Researcher: The target is a SET domain-containing protein from Hyphomicrobiales.

Target sequence: MLLVDTYLDKSSIQGIGVFARNRIPKGTLIWKLDPRFDRRIPVDTYESQTGPVKSYLDRYSYPDRHDPSYIVFEADDARYMNHDDDPNCDVSSPDETYALRDIAPGEELTCNYNHFFENGFDFLGDRHP

Starting binder: PNEENLTPEQRAERKALWKEVDALAKELKELKKAAGKDMTKDVHQEAMQISVKIMKAALKLRQ

Predicted starting complex, target first:
Amino acid sequence: MLLVDTYLDKSSIQGIGVFARNRIPKGTLIWKLDPRFDRRIPVDTYESQTGPVKSYLDRYSYPDRHDPSYIVFEADDARYMNHDDDPNCDVSSPDETYALRDIAPGEELTCNYNHFFENGFDFLGDRHP
Amino acid sequence: PNEENLTPEQRAERKALWKEVDALAKELKELKKAAGKDMTKDVHQEAMQISVKIMKAALKLRQ
Repeated sequence: MLLVDTYLDKSSIQGIGVFARNRIPKGTLIWKLDPRFDRRIPVDTYESQTGPVKSYLDRYSYPDRHDPSYIVFEADDARYMNHDDDPNCDVSSPDETYALRDIAPGEELTCNYNHFFENGFDFLGDRHP
Repeated sequence: PNEENLTPEQRAERKALWKEVDALAKELKELKKAAGKDMTKDVHQEAMQISVKIMKAALKLRQ
């Protein structure tokens, strides 16, 4: 769930983006996974979907980095956050997102999508005993 | 399960699953490289489909 005031608007990056309503200082906790509202969806449930539902989950969910049984689906506007190679939000942690720098009012919030699809998924472990 | 107690068939299946994971990880890396800075929601959608195949292989390897 987003812990700062935001709004949705047309993005210069792609489609809809998430924008800061107010200044966000560097190091602010912007987002935190909240199991009361954010969903961990069983991967088998996701796989049983077809058509527009599956396409929506493909766009707006990501693998759980520690448990291959689940995908993560964010309950609020955080799921609309766009990618940037030089982002202002740190999503290197699966559970918490911090401001990498001061973010001005009206600035788009961005993250590096590569963190959602990192190679070597830790749940695979070592290939040797 | 203890890998030392696996049958030859089970060992072959695990080797095939690891080979599948390696191929999927390469596919995902090539997708990211081709996208570069244009890491759009459409690229995310493709990455998700590849990643789910890796997750399923991981669940089988956990047995």

Modeller: Every structure and binding change here is a computed prediction, not a laboratory measurement.

Researcher: Which direction does the predicted affinity move with K37N/L59F?

Modeller: It stays about level, so the starting design remains the parent. In the binder's loop, Lys37 only grazes the target, whereas Asn37 hydrogen-bonds to the backbone of target Asp85. On helix 2, however, Phe59 loses most of leucine's packing against target Pro68 and Ser69. Gain and loss may cancel.

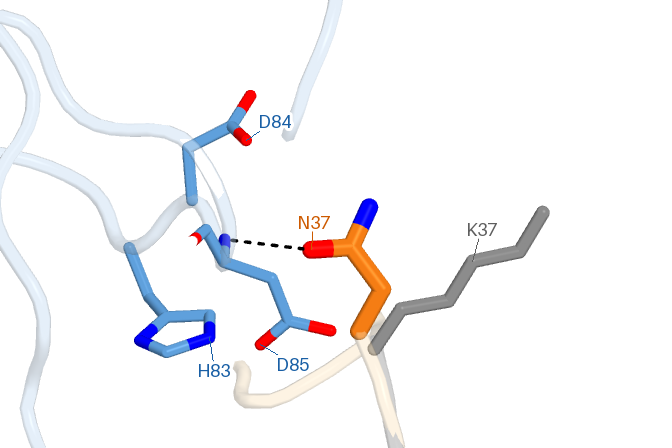
K37N beside target His83, Asp84 and Asp85, with the old side chain gray, the new one orange and target residues blue. Dashes in these pictures mark polar contacts in a single prediction; some don't hold up in repeat predictions, and the text doesn't count them.

Researcher: Claim: W18I/M55I is a better predicted binder than the parent. Agree or disagree?

Modeller: Disagree; it is expected to bind worse. On binder helix 1, Trp18 lies against target Leu124 and Arg127, while Ile18 makes no lasting contact. On helix 2, Ile55 keeps target Pro63 and Pro68 but loses methionine's reach to Val43, Ile71 and Phe123. Both replacements seem too short.

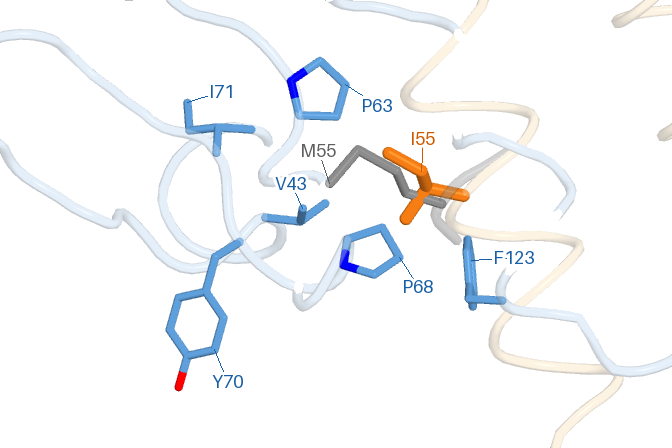
M55I among target Val43, Pro63, Pro68, Ile71 and Phe123.

Researcher: Judge Q45Y/Q49L: does modelled binding drop?

Modeller: Yes, it drops. Binder Tyr45 keeps glutamine's packing on target Asp58 and Arg59 and adds Ser55. One helical turn along, Leu49 cannot form the hydrogen bond that Gln49 makes to Asp58, which is the likelier cost.

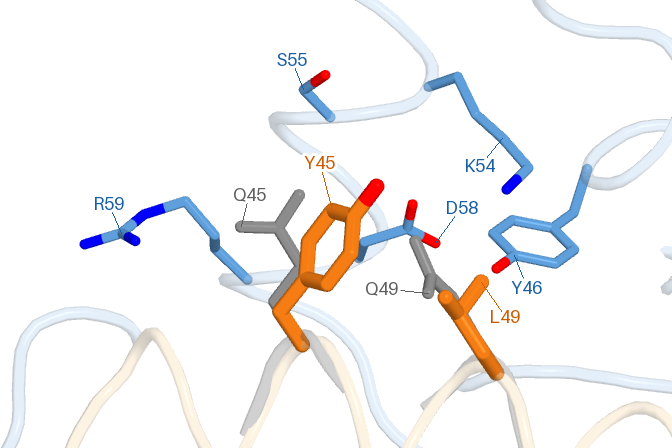
Q45Y/Q49L near target Ser55, Asp58 and Arg59.

Researcher: Is I54L/R62E predicted to be deleterious to binding?

Modeller: Yes, deleterious. Binder Leu54 meets target Phe121 as isoleucine does. At the end of helix 2, Glu62 trades arginine's packing on target Pro68 for a salt bridge with Arg127, but binder Asp22 loses its own bridge to that arginine. The new charge may simply displace an existing partner.

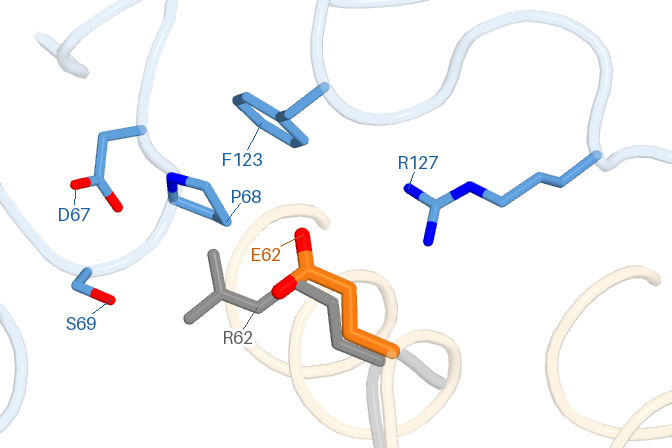
R62E near target Pro68 and Arg127.

Researcher: Where does K41R/Q45E take the computed affinity?

Modeller: Nowhere much. Early in binder helix 2, Lys41 already hydrogen-bonds to target Tyr113 and the Arg79 backbone. Arg41 adds backbone bonds to target Arg59, Tyr80 and Met81, and Glu45 gains a salt bridge with Arg59. Some hydrophobic packing is lost further along the helix, perhaps offsetting them.

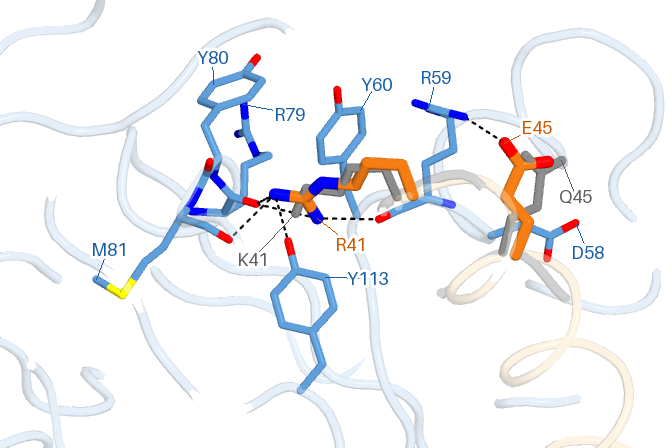
K41R/Q45E with target Arg59, Arg79, Tyr80, Met81 and Tyr113.

Researcher: Suppose I claim that M39I/I54V beats the parent in the predictions.

Modeller: I agree, and it becomes the new parent. In the binder's loop, Ile39 keeps methionine's contacts with target His83 and Tyr113 and adds Phe117. Binder Val54, though smaller than isoleucine, touches target Gly120 and Leu124 as well as Phe121. These branched side chains may seat better on this largely hydrophobic surface, though neither earns the credit alone.

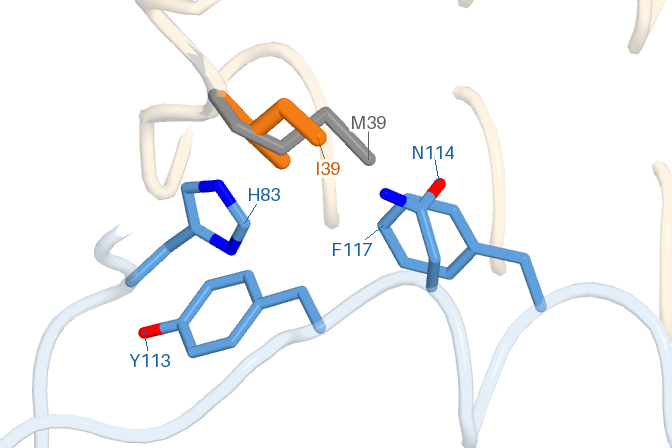
M39I beside target His83, Tyr113 and Phe117.

Researcher: Does predicted binding fall with V21I/R62Q?

Modeller: No, it holds steady, and the parent stays. On binder helix 1, Ile21 keeps valine's contact with target Leu124 but loses Phe121. Binder Gln62 rests on target Pro68 as arginine does, suggesting that this contact needs no positive charge.

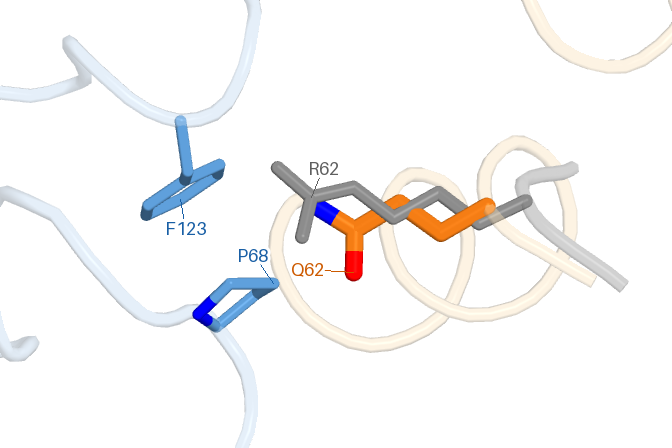
R62Q with target Pro68 and Phe123.

Researcher: Is K41Y/A47Y harmful to modelled binding?

Modeller: No, it is neutral. Binder Tyr41 gives up lysine's hydrogen bonds to target Arg79 and Tyr113 and makes one to Tyr60. Binder Tyr47 extends alanine's contact with target Phe117 to Pro63 and Phe116, so added packing may compensate for the lost bonds.

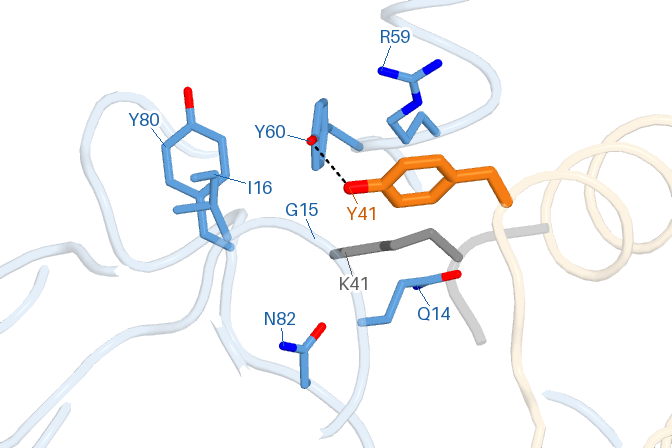
K41Y near target Gln14, Arg59 and Tyr60.

Researcher: Which way does the expected affinity go with Q49N/R62Q?

Modeller: Downward. Binder Asn49, one carbon shorter than glutamine, loses the hydrogen bond to target Asp58, and Gln62 now only brushes target Pro68. Both candidates that remove the Asp58 bond fare worse, suggesting that position 49 needs length as well as polarity.

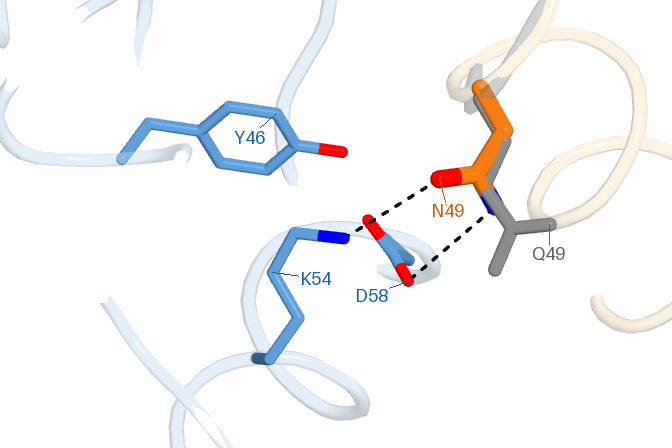
Q49N facing target Tyr46, Lys54 and Asp58.

Researcher: Claim: Q45F/A47V improves on the parent's predicted binding. Do you agree?

Modeller: No; it is about equal. Binder Phe45 adds target Ser55 to glutamine's contact with Asp58, and Val47 touches target Phe117 just as alanine does. The extra bulk appears to fit but finds little new surface.

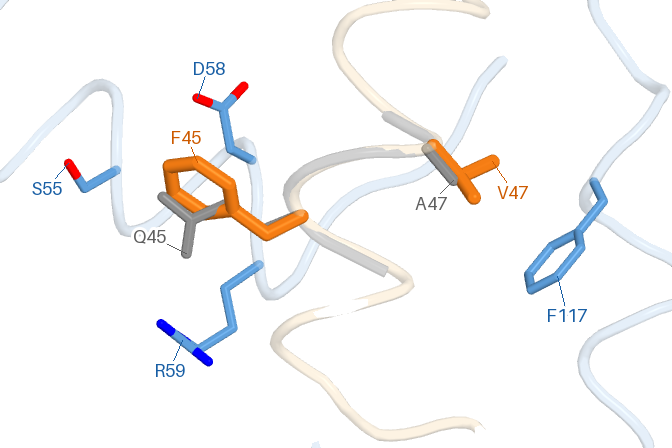
Q45F/A47V with target Ser55, Asp58 and Phe117.

Researcher: Judge K32L/A58Q: does computed binding weaken?

Modeller: No, it holds. Binder Leu32 still leans on target Phe117 but forfeits lysine's salt bridge with Glu118. Binder Gln58 keeps alanine's contact with target Phe123, reaches Leu124 and hydrogen-bonds to the Gly120 backbone. One polar link may stand in for the other.

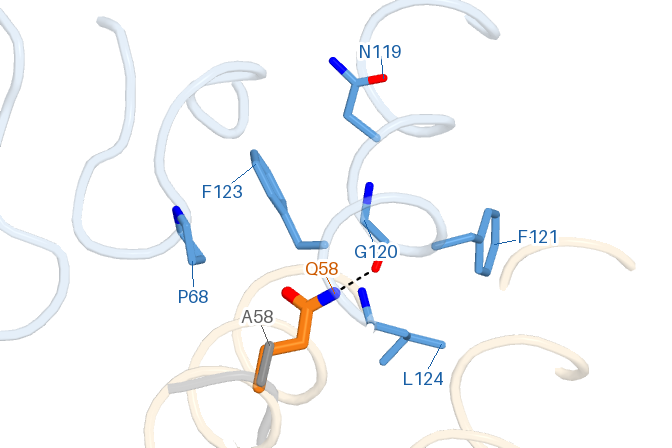
A58Q beside target Gly120, Phe123 and Leu124.

Researcher: Is K15E/V21I deleterious in the predictions?

Modeller: No, it is advantageous, and this candidate becomes the parent. Binder Ile21 keeps target Leu124 and exchanges Phe121 for Pro129, at the target's tail. Neither lysine nor glutamate at binder position 15 holds a stable contact here. Since V21I brings no gain when paired with R62Q, the charge reversal may matter, but the contacts do not settle it.

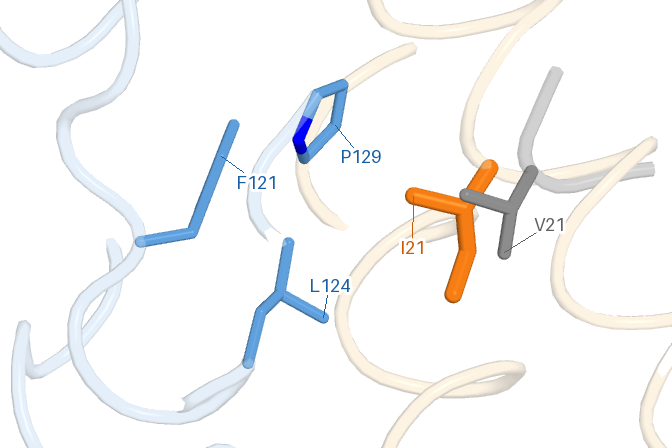
V21I with target Phe121, Leu124 and Pro129.

Researcher: In which direction does L31P/K56R move the predicted affinity?

Modeller: Steeply downward. Binder Leu31 sits against target Phe117, whereas Pro31 loses that contact, and binder Ile39 and Val43 lose it too. Proline lacks a backbone NH and probably distorts helix 1. Binder Arg56 keeps lysine's salt bridge to target Glu47 and adds Asp44, making it the less likely culprit.

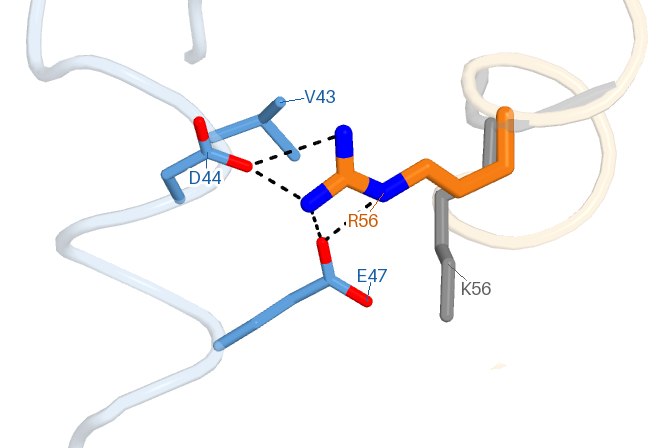
K56R near target Asp44 and Glu47.

Researcher: Claim: A25F/Q45A binds better than the parent, as modelled. Agree or disagree?

Modeller: Agree, and it takes over as parent. On binder helix 1, Ala25 touches only target Pro129, while Phe25 also reaches Phe121, Leu124 and His128, plausibly filling a hydrophobic gap. Binder Ala45 retains glutamine's packing on target Asp58 and Arg59. The contacts point to the new ring, though the changes come together.

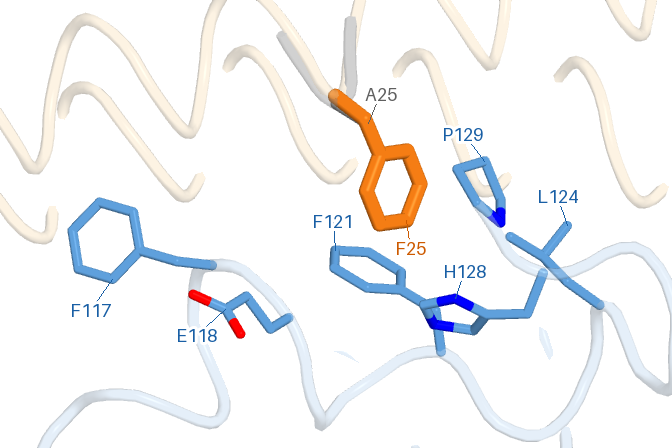
A25F among target Phe121, Leu124, His128 and Pro129.

Researcher: Does expected binding drop with H44N/M48Y?

Modeller: Yes, sharply. On binder helix 2, His44 hydrogen-bonds to the backbone of target Asp58 and Ser61 and contacts Arg59, Tyr113 and Phe116. Asn44 keeps only Tyr113. Binder Tyr48 preserves methionine's contacts and adds target Pro63 and a hydrogen bond to Ser61. Losing the histidine anchor probably dominates, although the rigid tyrosine may also fit poorly.

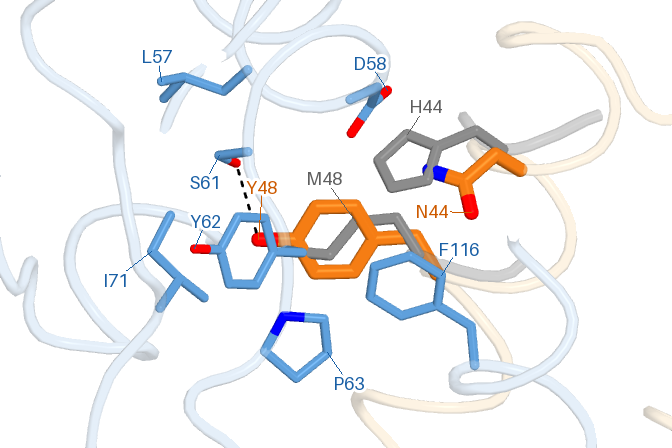
H44N/M48Y with target Asp58, Ser61, Pro63 and Phe116.

Researcher: Is E15Y/S51V predicted to hurt binding?

Modeller: Yes, it hurts. In this parent, binder Glu15 forms a salt bridge with target Arg127, which Tyr15 cannot. Binder Asp22 picks up that arginine, but Ile21 and Phe25 lose contacts with the target's tail. Binder Val51 touches target Pro63 and Phe121 as serine does, so a loosened hold on the tail is the likelier cause.

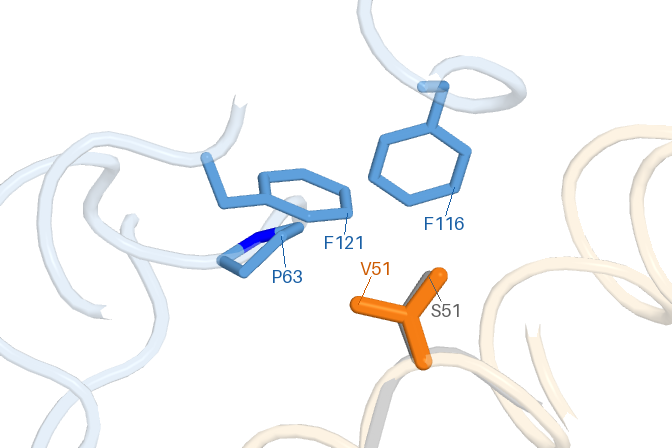
S51V beside target Pro63, Phe116 and Phe121.

Researcher: Which design is best overall?

Modeller: The parent carrying K15E/V21I/A25F/M39I/Q45A/I54V. It is predicted to bind far better than the start, with a confidently modelled interface.

Final binder: PNEENLTPEQRAEREALWKEIDALFKELKELKKAAGKDITKDVHAEAMQISVKVMKAALKLRQ

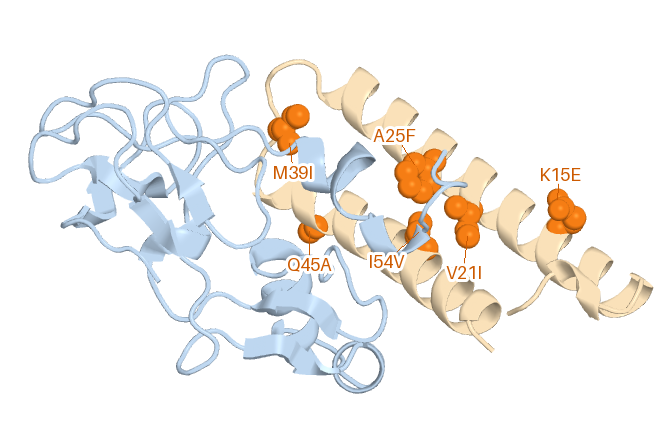
The final complex, with the target pale blue, the binder pale orange and side chains that differ from the start as orange spheres.

Researcher: What does this target want from a binder?

Modeller: The predictions favor broad hydrophobic coverage, with the caveat that every change comes paired with another. Binder Trp18, Ile21, Phe25 and Val54 cover the patch around target Phe121, Leu124 and Pro129. Binder Leu28, Leu31 and Ile39 meet target Phe117, while the long, flexible Met48 and Met55 reach toward target Ile71.

They also favor polar groups with the right reach: binder His44 for the backbone of target Asp58 and Ser61, Gln49 for the Asp58 side chain, an acid at 15 for target Arg127, and a base at 56 for target Asp44 and Glu47. Binder positions 41, 45 and 47 appear more tolerant.

The predictions argue against proline within helix 1, shorter side chains at binder positions 18, 44, 49 and 55, and an acid at 62 competing for target Arg127.